# Shaping a minibinder for KaiB

Target, the circadian clock protein KaiB from Mucilaginibacter conchicola: MSDWEQQAEDETFDLRLFVAGTSPVSIRAINNLKSILDEYSSGQYNLEIIDAHQQPTLARDENITALPMLIKKAPNPKRLLVGDMSDRSKVLRGLGINQ

Starting binder, 94 residues: PSAEELLKLVQKFVDEVEDAENSEELIKLNKKVVKLGKAHKPLKKYAKEHEKIVEEEVKKEKNEDKLSLFLQQRIMKFLMQLKKQFEKEKEEEN

The two are predicted to dock like this:
């Protein structure tokens, strides 16, 4: 078993992105995040996009206080990021991607 | 300090929440955030309520990952409240 196969499993991201409907900032957050994940994760990510307007109970239960909000549930440590995900270096740092 | 300077400080704290790696860092950061809120009369009551909520959860929650996420979310909630207040004050300064 090669080292890259173990690292790929350890870097499978479990992510939730809470958005506000189809607002321009929500659309940018979705597109920016997917672009980063496609480039750095080789398709090994689980991304759930949640419209807080359509699922307000879930947003409340997750303590979502600003939109858009990205929650990285795995791998640990858990992280949150707020905004449209346009700052690429900040997003990479929050996801734990240092190269 | 001006409302604009306070908004820059809030943004610095937002960046620090996003970059924090564990609950210990967040607890230290929260002390600074609470101090800012308590020093500002319109926010003092809210800062005390926020502080109590955080202290209770730090005592109660033993799972580091759950505590860290709670702290990130709760501190961010209070920072957004500070931001809203300082934005209001910035407009009143014009």
């Amino acid at each position: 078993m090669s080292d890259w196969e173990q690292q790929a499993e350890d870097e499978t991201f479990d992510l939730r992105l809470f958005v506000a409907g189809t607002s321009p900032v929500s659309i940018r957050a979705i597109n920016n995040l997917k672009s980063i994940l496609d480039e750095y994760s080789s398709g090994q990510y689980n991304l759930e996009i949640i419209d807080a307007h359509q699922q307000p109970t879930l947003a409340r239960d997750e303590n979502i206080t600003a939109l858009p909000m990205l929650i990285k549930k795995a791998p640990n440590p858990k992280r949150l990021l707020v905004g449209d995900m346009s700052d690429r270096s900040k997003v990479l740092r929050g996801l734990g991607i240092n190269q | 300090p001006s409302a604009e300077e306070l908004l820059k400080l809030v943004q610095k704290f937002v960046d620090e929440v996003e970059d924090a790696e564990n609950s210990e860092e967040l607890i230290k950061l929260n002390k600074k955030v609470v101090k800012l809120g308590k020093a500002h009369k319109p926010l003092k009551k809210y800062a005390k309520e926020h502080e109590k909520i955080v202290e209770e959860e730090v005592k109660k929650e033993k799972n580091e990952d759950k505590l860290s996420l709670f702290l990130q979310q709760r501190i961010m909630k209070f920072l957004m409240q500070l931001k809203k207040q300082f934005e209001k004050e910035k407009e009143e300064e014009n």

The site on KaiB centres on a strand running from Arg79 to Val82. Around it lie strand residues Met69 and Ile71, loop residues Asn63, Thr65, Ala66 and Asn76 to Lys78, and helical residues Glu62, Lys90 and Arg93. The binder meets it with helices 1 and 4.

All structures and binding changes here are computed predictions, not measurements. Each variant is built on and compared with the best design so far, called the reference. Swaps always refer to binder residues.

## 1. Leu69Ser

Leu69, on helix 4, packs against target Lys78. The Leu69Ser variant is predicted to leave the binder about as able to bind, so the reference stands. Serine keeps that contact and hydrogen-bonds to the Lys78 backbone, perhaps offsetting the lost hydrophobic surface.

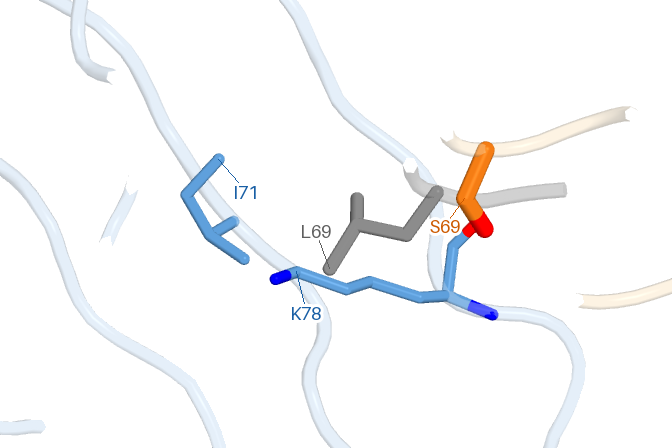
Leu69Ser beside target Ile71 and Lys78, with the old side chain gray, the new one orange and target residues blue. Throughout, dashed lines are the polar contacts of just the one model drawn; the text counts only contacts that most of the models share.

## 2. Val17Thr and Glu21Asp

Val17, on helix 1, has no steady target contact, while loop residue Glu21 grazes target Arg79. The pair renders the binder neither more nor less potent in the prediction, and is not kept. Thr17 stays out of contact, and Asp21 forms a salt bridge with Arg79, apparently with little net benefit.

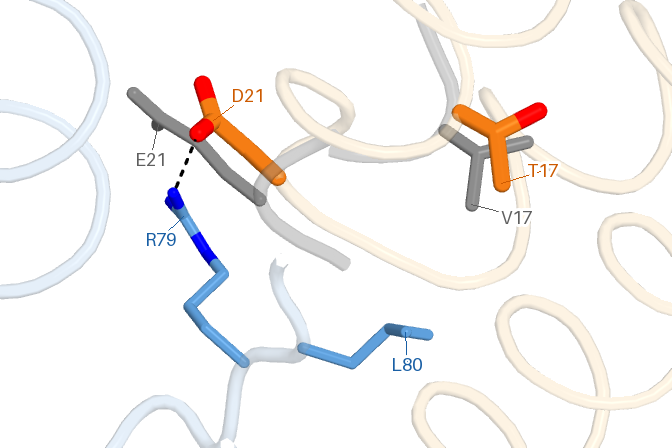
Val17Thr and Glu21Asp with target Arg79 and Leu80.

## 3. Glu18Arg

Glu18, on helix 1, packs against target Leu81 and Lys90, hydrogen-bonds to the Val82 backbone and forms a salt bridge with Lys90. Compared with the reference, Glu18Arg shows a large loss of predicted affinity and is dropped. No reliable bound arrangement emerges. Placing a positive charge beside target Lys90 and Arg93 probably turns attraction into repulsion.

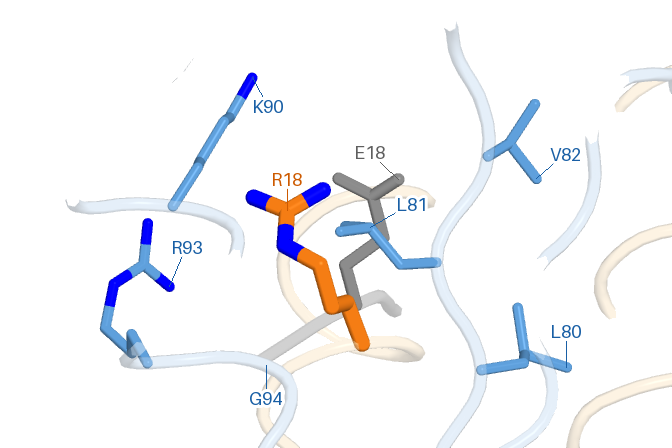
Glu18Arg near target Leu81, Val82, Lys90 and Arg93.

## 4. Ala20Val and Phe78Leu

Ala20, in the loop after helix 1, only brushes target Arg79, and Phe78, on helix 4, makes no lasting target contact. With both swaps, the modelled interaction is reinforced, and this becomes the reference.

Neither position gains contacts, but binder Glu18 adds a backbone hydrogen bond to target Arg79, and Gln72 bonds to the target's Lys78 backbone. The helices may sit a little differently, though this variant cannot say which swap is responsible.

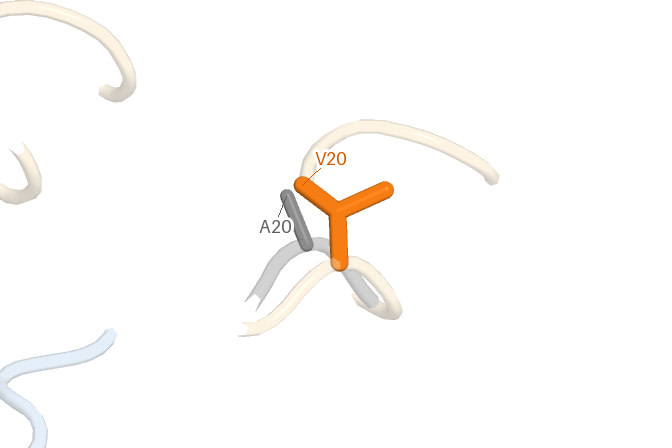
Ala20Val, with no target residue close enough to draw.

## 5. Gln72Ile

Gln72, on helix 4, hydrogen-bonds to the backbone of target Lys78 and Leu80 and packs against Leu80. The Gln72Ile variant is expected to leave the binder far less able to bind, and is discarded. The complex can no longer be placed with confidence. Isoleucine has no amide, so those target backbone groups presumably go unsatisfied.

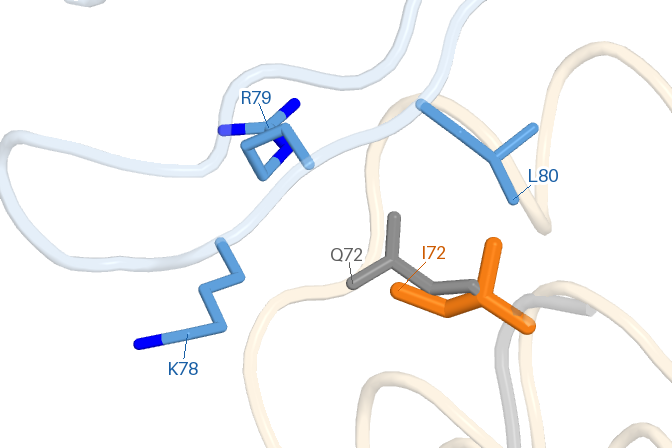
Gln72Ile beside target Lys78, Arg79 and Leu80.

## 6. Glu18Val and Gln73Trp

Glu18 engages target Arg79, Leu81, Val82 and Lys90. Gln73, on helix 4, hydrogen-bonds to the target's Glu62 backbone and packs against Asn63 and Leu80. These swaps render the binder far less potent in the prediction, so neither is kept. The docking becomes uncertain. Valine cannot form the salt bridge and tryptophan may crowd its site, but their effects cannot be separated.

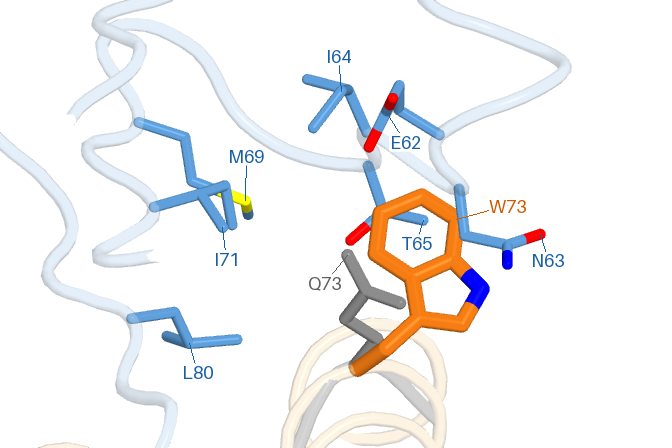
Gln73Trp laid onto the earlier design's pose, near target Glu62, Asn63, Met69 and Leu80.

## 7. Leu69Trp

In the current reference, Leu69 packs against target Ile71 and Lys78. The binder carrying Leu69Trp shows a large gain in predicted affinity and takes over as the reference.

Tryptophan keeps both contacts and extends across target Arg79 and Leu80. Its broad ring probably buries a patch of hydrophobic side chains and long aliphatic stems that leucine only partly covers. Elsewhere, binder Asp15 gains a salt bridge with target Lys90, while Asp65 loses its hydrogen bond to target Asn76 and its contact with Lys78, and Gln72 loses its bond to target Leu80.

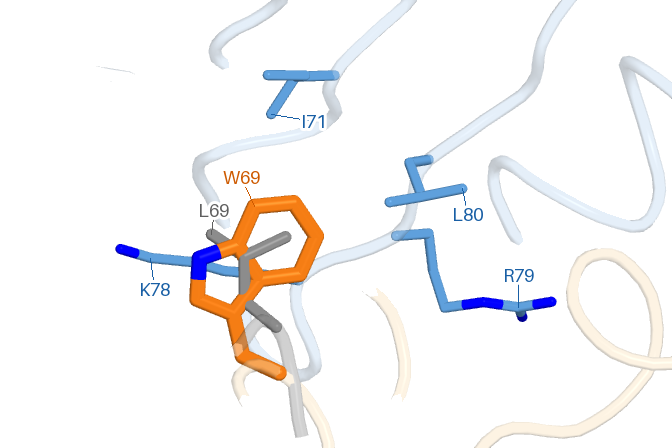
Leu69Trp with target Ile71, Lys78, Arg79 and Leu80.

## 8. Asp65Gln

Asp65, on helix 4, now simply rests against target Asn76. Due to Asp65Gln, the computed interaction is undermined, and aspartate stays. Glutamine keeps the packing and even adds a hydrogen bond to Asn76, while binder Gln72 loses touch with target Arg79. A short, negative side chain may suit this spot near the target's basic Lys78 and Arg79.

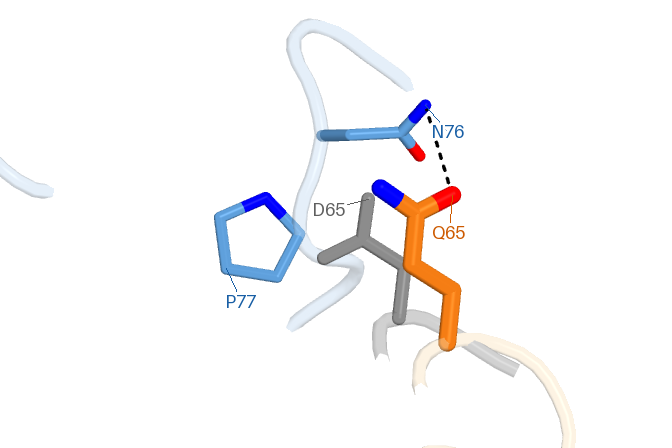
Asp65Gln beside target Asn76 and Pro77.

## 9. Met76Gln

Met76, on helix 4, packs against target Val82. The Met76Gln variant is predicted to leave the binder far less able to bind, and is set aside. Glutamine touches target Leu80 instead of Val82. Although similar in length to methionine, it likely pays a price for burying a polar amide among hydrophobic residues.

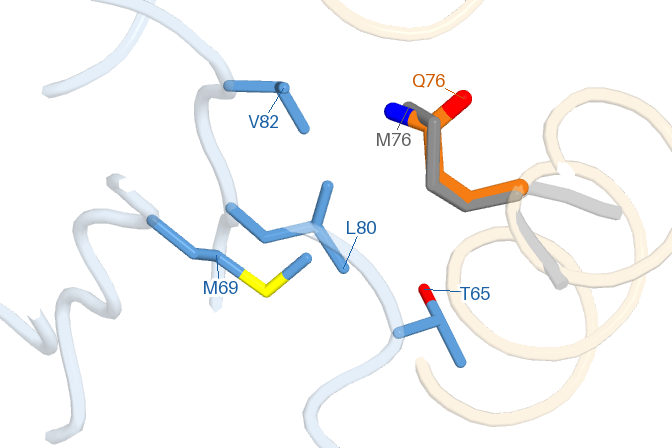
Met76Gln among target Thr65, Met69, Leu80 and Val82.

## 10. Glu18Ile

Glu18 still pairs with target Lys90, packs against it and Leu81, and hydrogen-bonds to Arg79 and Val82. Glu18Ile renders the modelled binder less potent, so the reference is unchanged.

Isoleucine retains the packing and the backbone bond to Arg79, but loses the salt bridge and the Val82 bond. Binder Val17 and Val20 gain backbone bonds to target Arg79 as Glu21 lets go of it. Packing alone seems unable to replace the carboxylate.

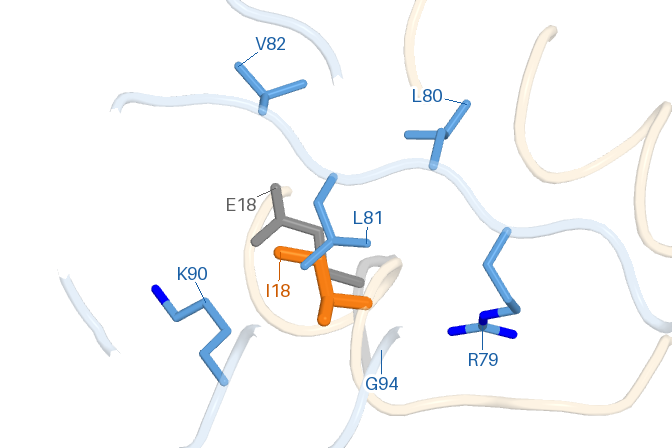
Glu18Ile with target Arg79, Leu81, Val82 and Lys90.

## 11. Glu18Leu and Gln73Leu

Glu18 holds its network around target Val82 and Lys90, and Gln73 hydrogen-bonds to the target's Glu62 backbone. Against the reference, the double variant shows a large loss of predicted affinity and is not carried forward. Leu18 packs against target Leu81, Lys90 and Gly94, and Leu73 against Leu80. Neither makes a polar bond, which plausibly explains their combined cost.

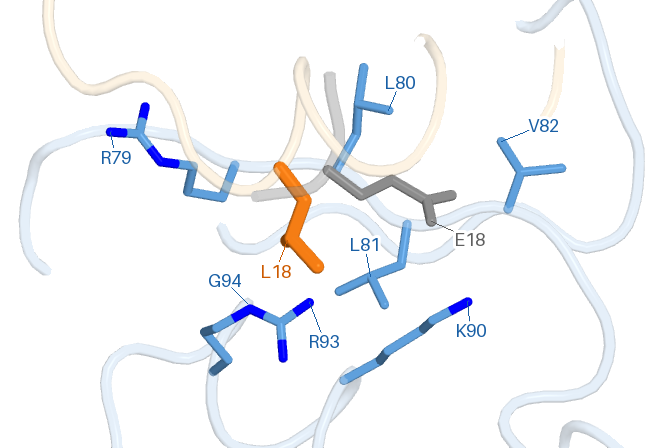
Glu18Leu near target Leu81, Val82, Lys90 and Gly94.

## 12. Glu18Phe and Asp19Gly

These neighbours on helix 1 form salt bridges, Glu18 with target Lys90 and Asp19 with target Arg93. With the two swaps, the modelled interaction is severely undermined, and both acids stay.

Phe18 spreads over target Leu80, Leu81, Lys90, Val91 and Gly94, while Gly19 merely skims Arg79. The wider packing apparently cannot make up for losing both salt bridges and the Val82 bond. Glycine may also loosen the helix.

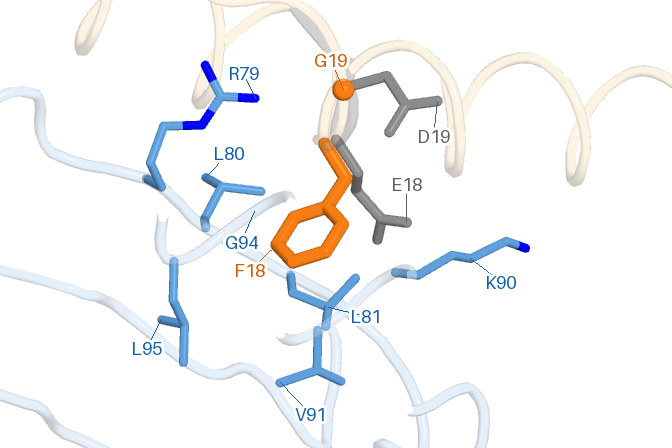
Glu18Phe and Asp19Gly with target Arg79, Leu81, Lys90, Val91 and Gly94.

## 13. Asp65Lys

Asp65 lies against target Asn76. The Asp65Lys variant is expected to leave the binder less able to bind, and is dropped. Lysine still touches Asn76, but binder Gln72 stops packing against target Arg79 and Leu80. As with glutamine, losing the charge or adding length may disturb how helix 4 sits.

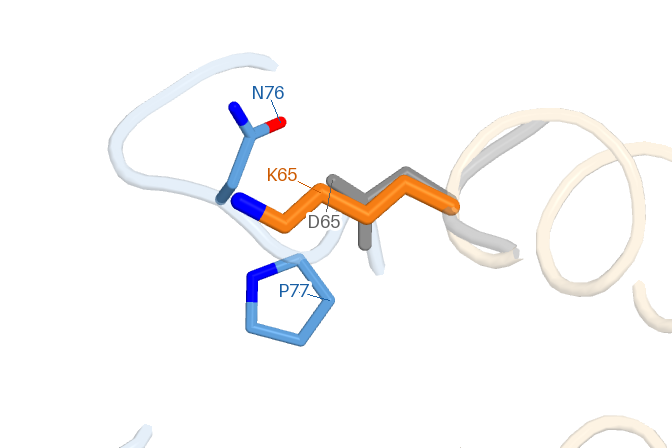
Asp65Lys beside target Asn76 and Pro77.

## 14. Met80Asn

Met80, on helix 4, packs against target loop residues Thr65 and Ala66. Met80Asn renders the binder less potent in the prediction, so methionine remains. Asparagine trades that packing for a hydrogen bond to the Thr65 backbone. Covering these small side chains seems to be worth more.

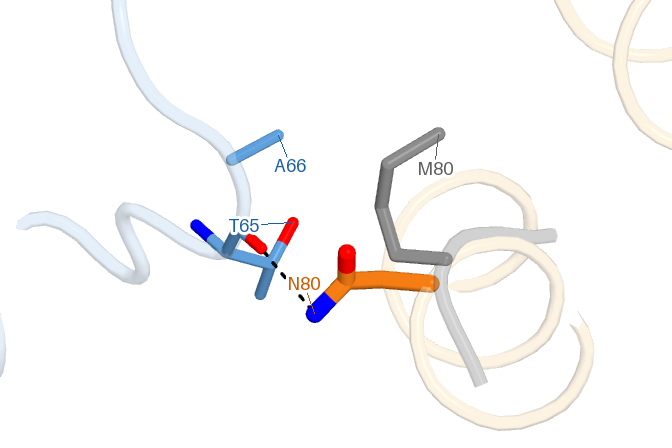
Met80Asn with target Thr65 and Ala66.

## 15. Glu18Arg with Trp69 in place

Glu18 contacts target Arg79, Leu81, Val82 and Lys90, now in a reference containing Val20, Trp69 and Leu78. The binder carrying Glu18Arg shows a large loss of predicted affinity and is discarded. Again, no dependable binding geometry appears. The added packing on helix 4 seems unable to offset a charge reversal facing target Lys90.

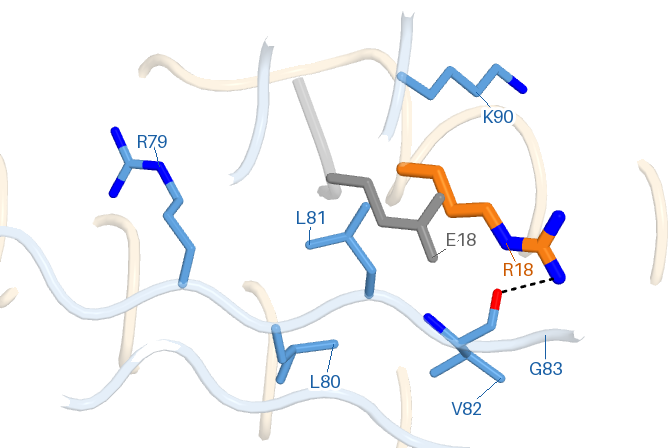
Glu18Arg near target Arg79, Leu81, Val82 and Lys90.

## 16. Gln73Phe

Gln73 hydrogen-bonds to the backbone of target Glu62. Due to Gln73Phe, the computed interaction is sharply undermined, and glutamine stays.

Phenylalanine packs against target Asn63, Ile64, Met69 and Leu80, but cannot make that bond. Covering a backbone group without satisfying it is probably costly, which would also fit the paired variants carrying tryptophan or leucine here.

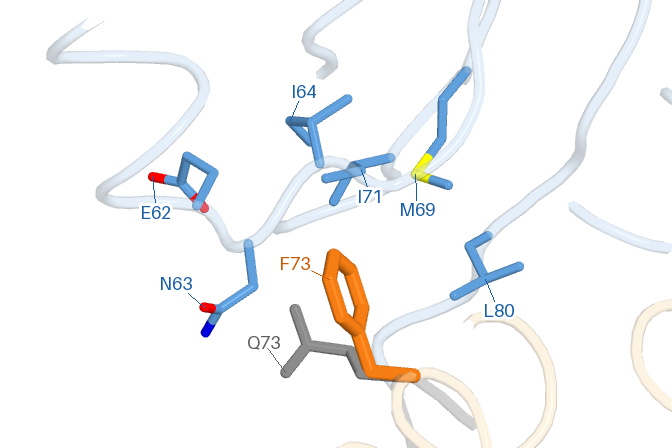
Gln73Phe among target Glu62, Asn63, Ile64, Met69 and Leu80.

## 17. Lys77Leu

Lys77, on helix 4, packs against target Thr65. The Lys77Leu variant is predicted to leave the binder less able to bind, and is not kept. Leucine touches Thr65 too, so the contacts do not explain the difference.

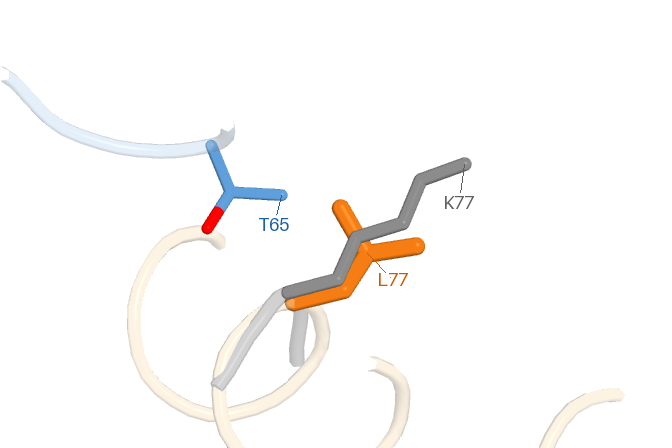
Lys77Leu beside target Thr65.

## 18. Val20Ala

Val20 makes only glancing contact with target Arg79. Val20Ala, which restores the starting residue, renders the modelled binder more potent and becomes the reference.

Alanine hardly touches Arg79 either. Binder Gln72 regains its bond to the target's Leu80 backbone, while Glu21 loses its packing and salt bridge with target Arg79, so the effect looks indirect. It also hints that Phe78Leu supplied the gain in variant 4, though that swap is never tested alone.

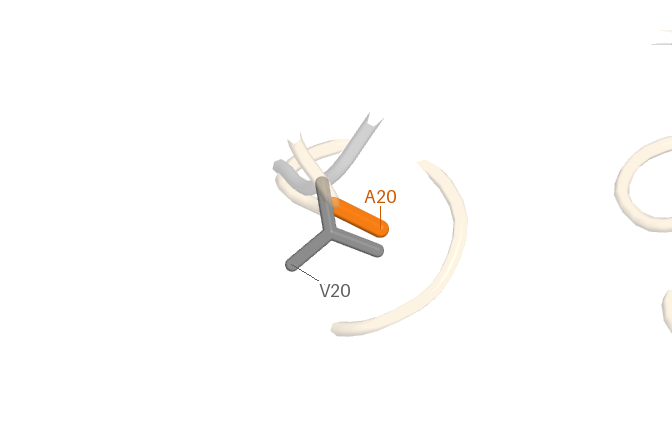
Val20Ala, with no target residue near enough to be shown.

## The final design

The best design overall carries Leu69Trp and Phe78Leu. It is predicted to bind far better than the starting binder, with a confidently modelled interface.

Final sequence: PSAEELLKLVQKFVDEVEDAENSEELIKLNKKVVKLGKAHKPLKKYAKEHEKIVEEEVKKEKNEDKLSWFLQQRIMKLLMQLKKQFEKEKEEEN

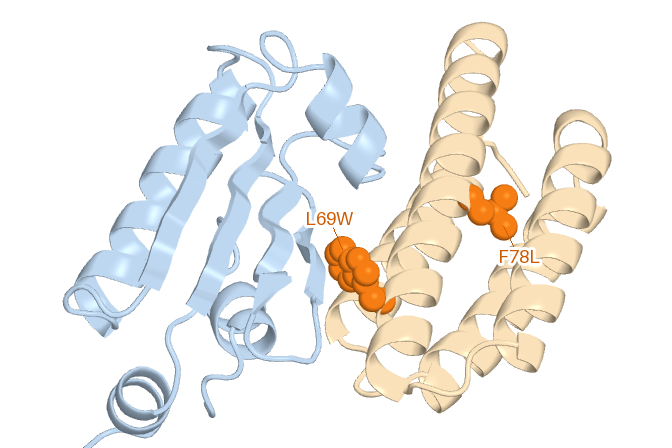
The final complex, with the target pale blue, the binder pale orange and side chains that differ from the start as orange spheres.

## What KaiB wants from a binder

On helix 1, the predictions favor acids facing the target's basic helix. Glu18 matters most clearly, pairing with target Lys90 and bonding to the Val82 backbone. Asp15 and Asp19 add salt bridges to target Lys90 and Arg93, though their individual worth is untested.

On helix 4, they favor a large aromatic at position 69, covering target Ile71 and Lys78 to Leu80, and hydrophobic methionines at 76 and 80, against target Val82 and the Thr65–Ala66 loop. Between these, Gln72 and Gln73 supply amides for the target backbone at Lys78, Leu80 and Glu62. Asp65 and Lys77 outperform the replacements tried, for less certain reasons.

Going by the predictions, avoid a positive charge at binder position 18, hydrophobic replacements at 18, 72 or 73, and polar replacements for either methionine. Extra packing is favored where it extends an existing hydrophobic contact, but not where it displaces a key hydrogen bond or salt bridge.